Q: The target is small ribosomal subunit protein uS3 from Encephalitozoon cuniculi: MSSDQVLERFMKNGLMNAELKEFFEKALVNEGFSTMELRMQETPIKIILKVAKPHEAIGEKKFRLRQFQHLAAQRLEVPDESVEIVVEKVHEKGLCALIQANFIREKILGGVQYRRAVNMALKTARHAKAQGCQIIVSGKLKGQRAKSVKFQDGVLIHSGDAVKDYINTGYATVETKQGVIGIQVRIMLPYDPEGVLGPNYPLPDRITILEPSEIQ

The starting binder is a nanobody, numbered sequentially along its chain: QVQLQESGGGLVQPGGSLRLSCAASGFTFSNYDMSWVRQAPGEGREWVSDILFDGDITFYADSVKGRFTIARDNVKNTLYLLMDSLKSDDTAVYYCAREKEEFGRTFGEYDHWGQGTQVTVSS

A: All structures and binding changes here are computed predictions, unconfirmed by measurement.

Q: True or false: N31D+F103D would boost the binder's predicted affinity.

A: False; predicted affinity goes down, so the starting design remains the parent. In it, binder Asn31 in CDR1 makes a backbone hydrogen bond to target Arg116, and binder Phe103 in CDR3 rests against target Arg115 and Asn119. The variant cannot be placed reliably, so contacts cannot tell us which mutation is responsible.

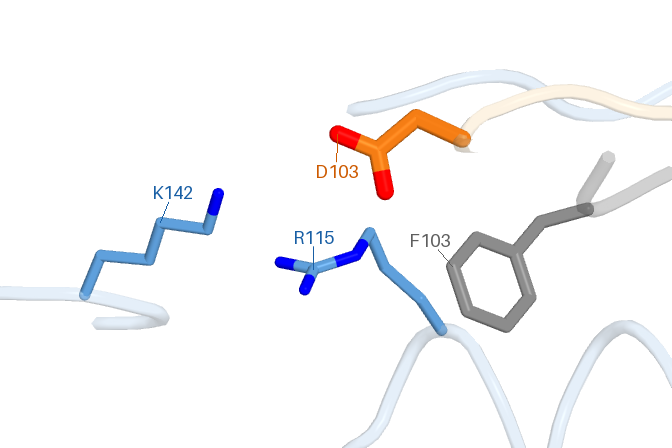
F103D near target Arg115 and Lys142, with the old binder laid onto the new pose, the old side chain gray, the new one orange and target residues blue. The close-ups each come from a single predicted structure, whose polar contacts are dashed; a bond that most other predictions lack is treated as absent in the text.

Q: How does F103D+T106N stack up against the parent?

A: Roughly level in predicted binding, and it is not kept. Binder Asp103 loses the ring's packing. Binder Thr106 lies against target Arg126, whereas Asn106 hydrogen-bonds to the target's Asn119 backbone, meets its Leu122 and Lys123, and makes a backbone hydrogen bond to its Arg126. Gains and losses may cancel.

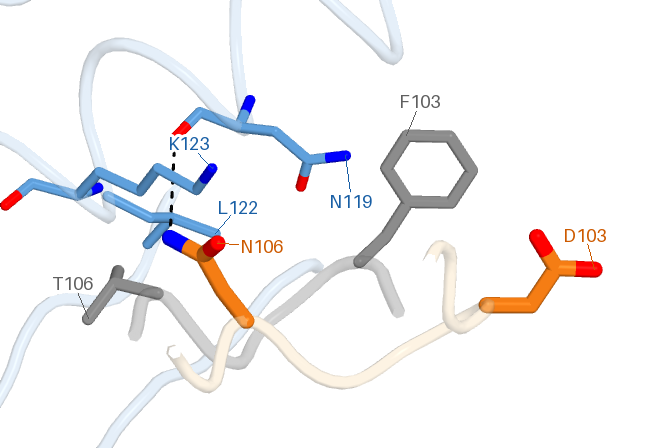
F103D+T106N near target Asn119, Leu122 and Lys123, with the old binder overlaid on the new pose.

Q: Does N31D+E101Q weaken the interaction?

A: No, the modelled interaction tightens, and this becomes the parent. Binder Asp31 keeps the backbone hydrogen bond to target Arg116. In CDR3, Gln101 only grazes that arginine, giving up Glu101's salt bridge. Negative charge may be better placed at binder position 31, but the contacts do not explain the gain.

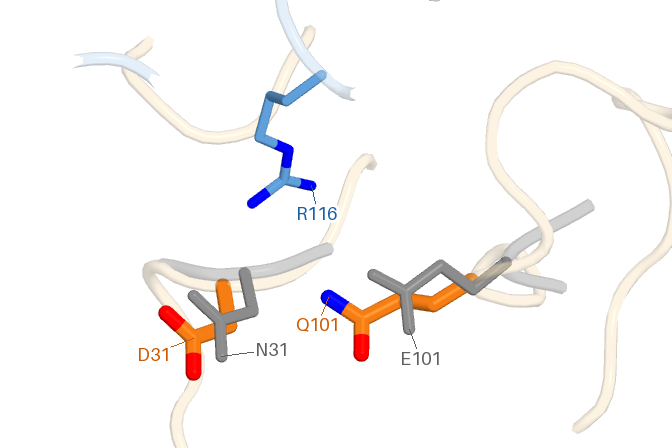
N31D+E101Q beside target Arg116.

Q: True or false: I57A+F103S would raise affinity.

A: False; expected affinity falls sharply, and the parent stays. Its CDR2 Ile57 leans on the target's Phe103, while the binder's own Phe103 lies against target Arg115 and Arg116. Shrinking both may remove too much nonpolar surface, though the variant has no dependable pose to inspect.

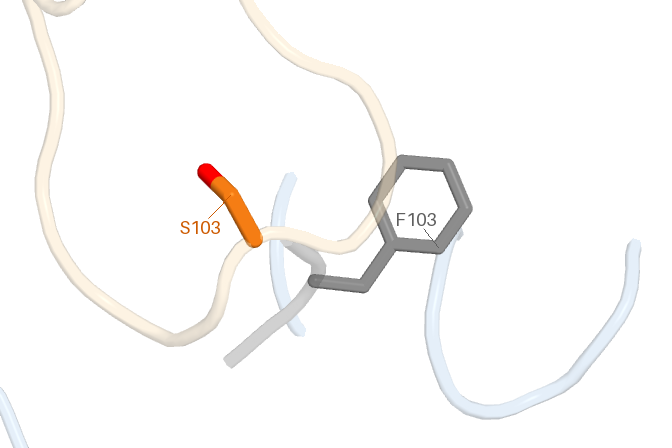
F103S, with the old binder overlaid on the new pose and no target residue near enough to draw.

Q: How does F103D alone compare with the parent?

A: It falls behind in predicted binding and is dropped. The binder's packing against target Arg115 and Arg116 disappears, and Asp103 finds no stable partner despite its complementary charge. Elsewhere, binder Asp50 gains a salt bridge to target Lys123, and binder Arg105 a hydrogen bond to the target's Lys150 backbone. Nearby arginines apparently do not guarantee a good site for an acid.

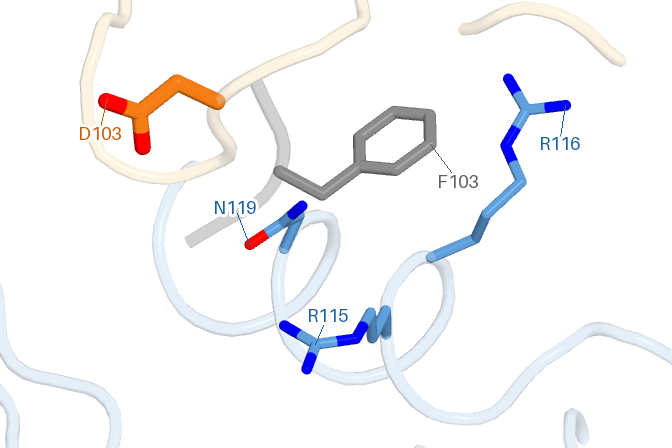
F103D beside target Arg115, Arg116 and Asn119.

Q: Does D33E+Q101G weaken the interaction?

A: Yes, the prediction is far weaker, so neither mutation is kept. In the parent, CDR1 Asp33 forms salt bridges with target Arg116 and Lys123, while binder Gln101 just brushes that arginine. A longer acid could misplace the charge, and glycine could loosen CDR3, but no trustworthy pose emerges to support either idea.

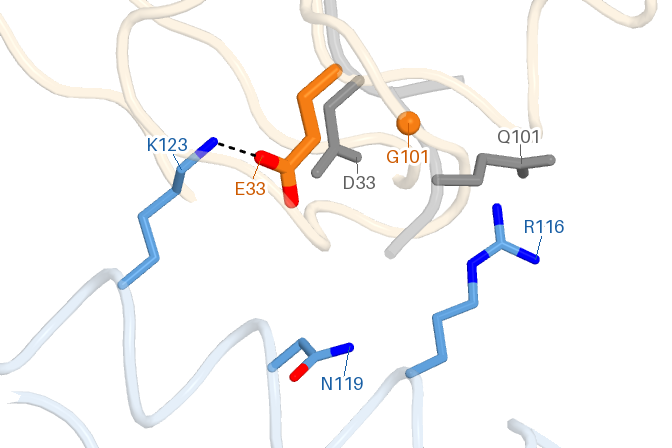
D33E+Q101G with target Arg116, Asn119 and Lys123.

Q: True or false: I57T+E102T would improve affinity.

A: True, computed affinity goes up, giving a new parent. Binder Ile57's packing against target Phe103 gives way to Thr57's light contact with target Phe103, Met120 and Thr124. Binder Phe53 gains contact with target Val112, and binder Asp54 with target Met120, although binder Asp56 loses its salt bridge to target Lys107. Binder position 102 has no lasting contact before or after. CDR2 may settle better around a smaller residue, but neither mutation can be credited alone.

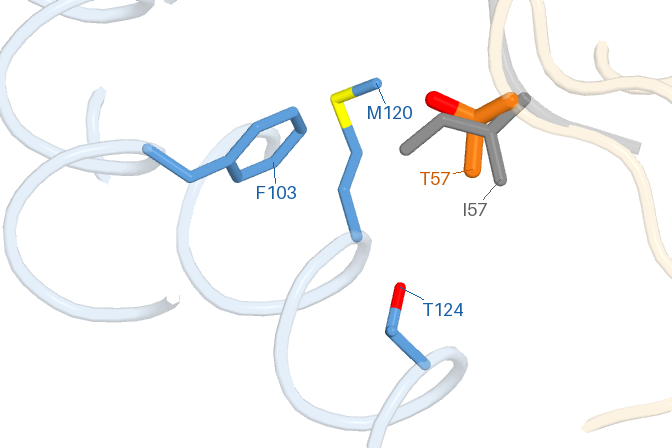
I57T beside target Phe103, Met120 and Thr124.

Q: Where does D31N+F107Y stand against the parent?

A: Behind it in predicted binding, so the parent stays. Binder position 31 keeps its backbone hydrogen bond to target Arg116. In CDR3, Phe107 nestles against target Leu122, Lys123, Arg126 and Asp153; tyrosine retains these and adds hydrogen bonds to target Asn119 and Arg126. Neighbouring backbone bonds rearrange, with binder Gly104 losing its link to target Asn119. The contacts give no clear cause, though the lost negative charge may matter.

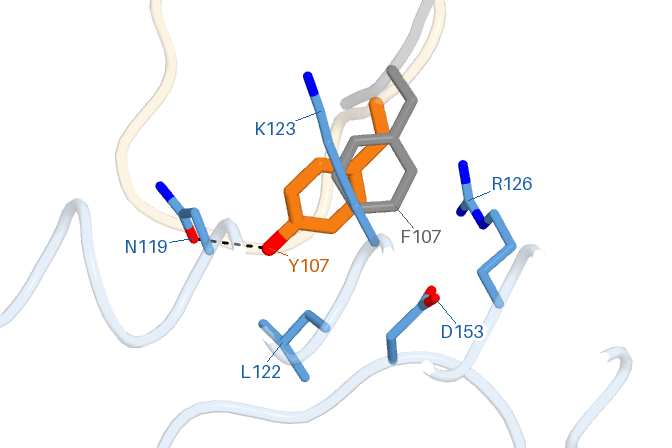
F107Y among target Asn119, Leu122, Lys123, Arg126 and Asp153.

Q: Does E109I loosen the interaction?

A: No, it is predicted to tighten slightly, and the mutation is carried forward. Neither glutamate nor isoleucine at this CDR3 position touches the target consistently, so any benefit is presumably indirect, perhaps through loop shape.

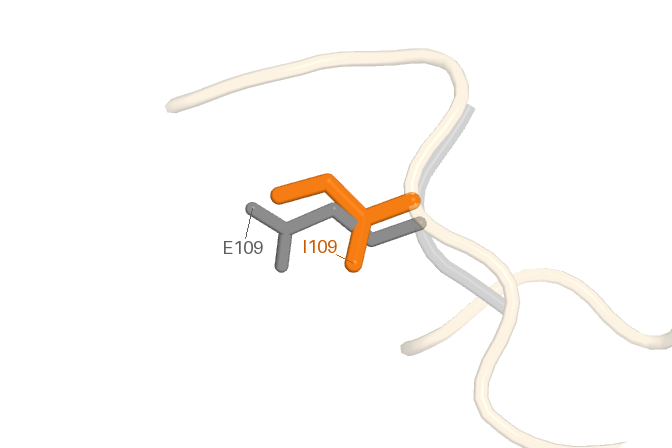
E109I, with no target residue close enough to draw.

Q: True or false: T102D+F103Y would boost affinity.

A: False; predicted affinity stays about level, and the parent is unchanged. Binder position 102 still has no steady partner, and Tyr103 keeps the packing against target Arg116 but not Arg115. Framework Val37 and Trp47 gain contact with target Ile215, while binder Arg105 approaches target Arg115, a repulsion that might offset that gain.

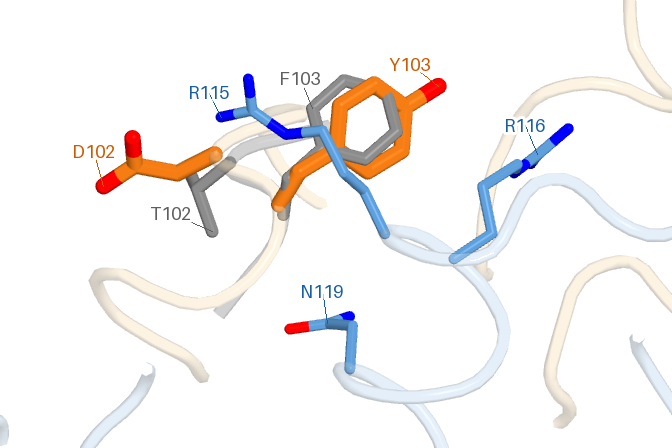
T102D+F103Y near target Arg115, Arg116 and Asn119.

Q: How does F107Y fare by itself?

A: Roughly level with the parent in modelled binding, and it is not adopted. Binder Tyr107 lies against target Arg126 and hydrogen-bonds to it, giving up phenylalanine's other contacts, while binder Thr106 picks up target Asn119 and Lys123. This tolerance points to D31N as the liability in D31N+F107Y, although the parent has since acquired E109I.

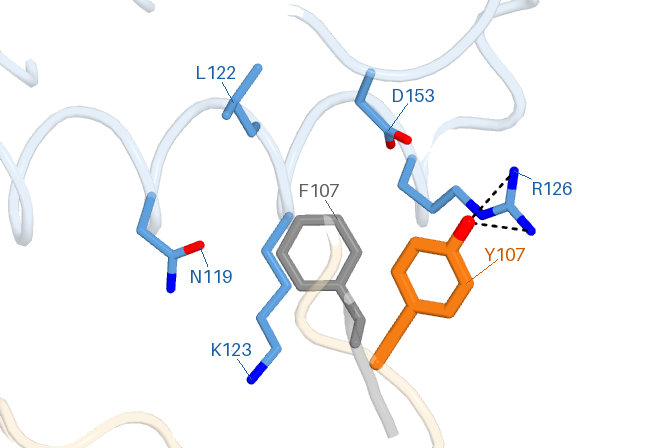
F107Y with target Asn119, Leu122, Lys123, Arg126 and Asp153.

Q: Does F103T+F107R weaken the interaction?

A: Yes, the computed interaction weakens, and the variant is set aside. The binder shifts, with its Thr103 touching target Arg115 and hydrogen-bonding to the target's Gln216 backbone. Of phenylalanine's partners, binder Arg107 retains only target Arg126, bringing like charges together. That repulsion is a plausible cost.

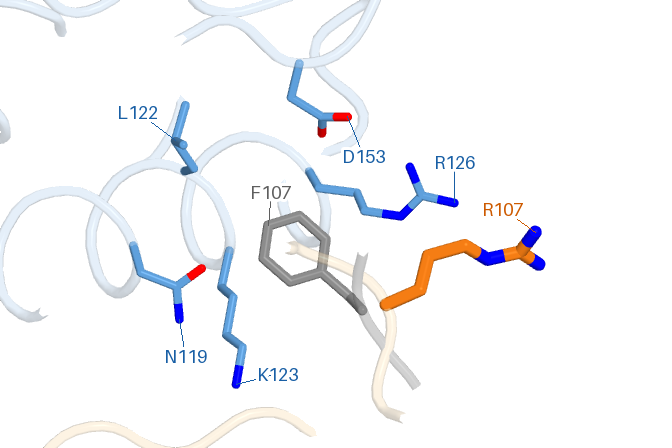
F107R among target Asn119, Leu122, Lys123, Arg126 and Asp153.

Q: True or false: D33K+F59S would increase affinity.

A: False; predicted affinity drops steeply, and the parent stands. There, binder Asp33 pairs with target Lys123, and CDR2 Phe59 covers target Lys123, Thr124 and His127. Reversing the charge and removing the ring could each disrupt this patch, but the variant's placement is too uncertain to tell.

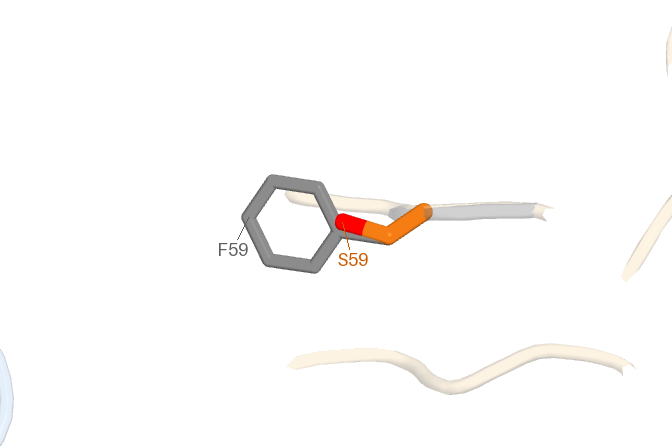
F59S, with the old binder overlaid on the new pose and no target residue within drawing range.

Q: How does F103T alone measure up to the parent?

A: About even in expected binding, so it is not retained. Binder Thr103 merely skims target Arg115, while binder Asp33 and Asp62 gain salt bridges to target Arg116 and Lys129, respectively. The ring thus seems replaceable, and lost packing alone cannot explain F103D. This also implicates F107R in the decline of F103T+F107R.

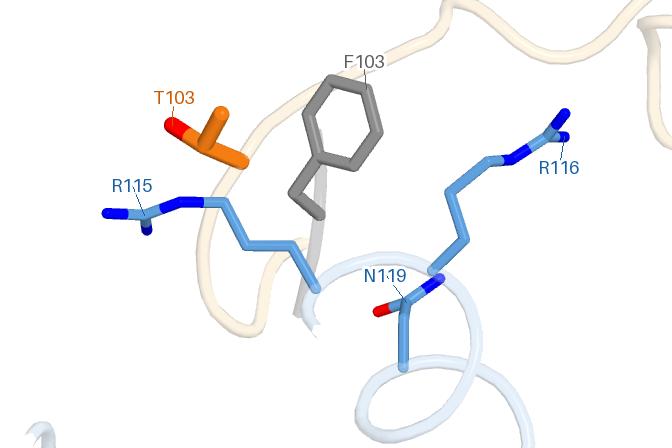
F103T beside target Arg115, Arg116 and Asn119.

Q: Does F107S weaken binding?

A: Yes, predicted binding weakens, and the parent is kept. Binder Ser107 hardly reaches target Arg126 and loses target Leu122, Lys123 and Asp153. Binder Thr106 takes up some of that packing, apparently not enough. Since tyrosine is tolerated, this site probably favors an aromatic ring, which can lie along the target's long side chains.

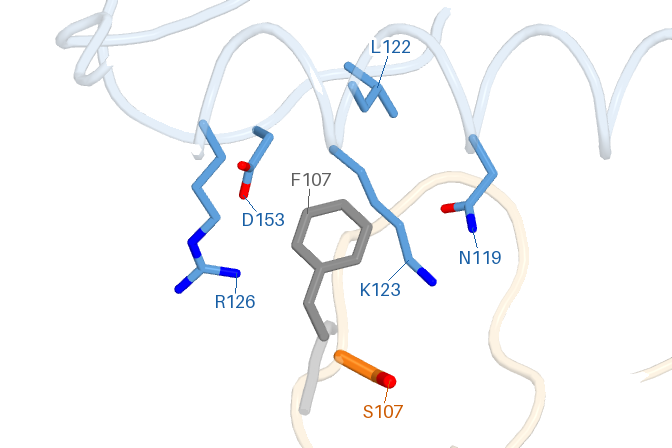
F107S with target Asn119, Leu122, Lys123, Arg126 and Asp153.

Q: Which design comes out best overall?

A: The one carrying N31D+I57T+E101Q+E102T+E109I: QVQLQESGGGLVQPGGSLRLSCAASGFTFSDYDMSWVRQAPGEGREWVSDILFDGDTTFYADSVKGRFTIARDNVKNTLYLLMDSLKSDDTAVYYCAREKQTFGRTFGIYDHWGQGTQVTVSS

It is predicted to bind far better than the starting design, with moderate confidence in the modelled interface.

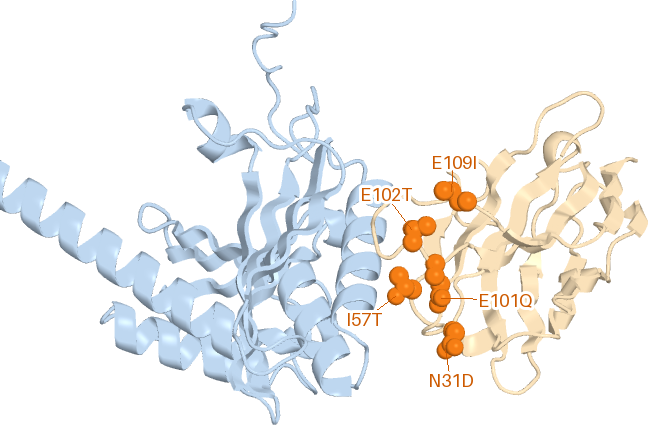
The whole final complex, with the target pale blue, the binder pale orange and side chains that differ from the start as orange spheres.

Q: What does this target want from a binder?

A: The predictions favor well-placed acids and broad nonpolar side chains against its positively charged helices. Binder Asp33 and Glu99 pair with target Lys123, and binder Asp54 with target Lys107. Binder Leu52 and Phe53 cover target Met120, binder Trp47 and Phe59 meet target His127, and binder Phe107 spans target Leu122, Lys123, Arg126 and Asp153. Binder Asp31 and Gly104 add backbone hydrogen bonds. Many of these roles rest on modelled contacts alone.

On the binder, the predictions favor an aromatic residue at 107 and probably aspartate at 31, while 103 accepts phenylalanine or threonine. Thr57 and Thr102 are supported only as a pair, and Ile109 helps slightly. The predictions disfavor serine and probably arginine at 107, F103D on its own, and the paired mutations that disturb Asp33 or Phe59 or shrink 57 and 103 together. Placement seems to matter more than total negative charge, since every predicted improvement removes a glutamate.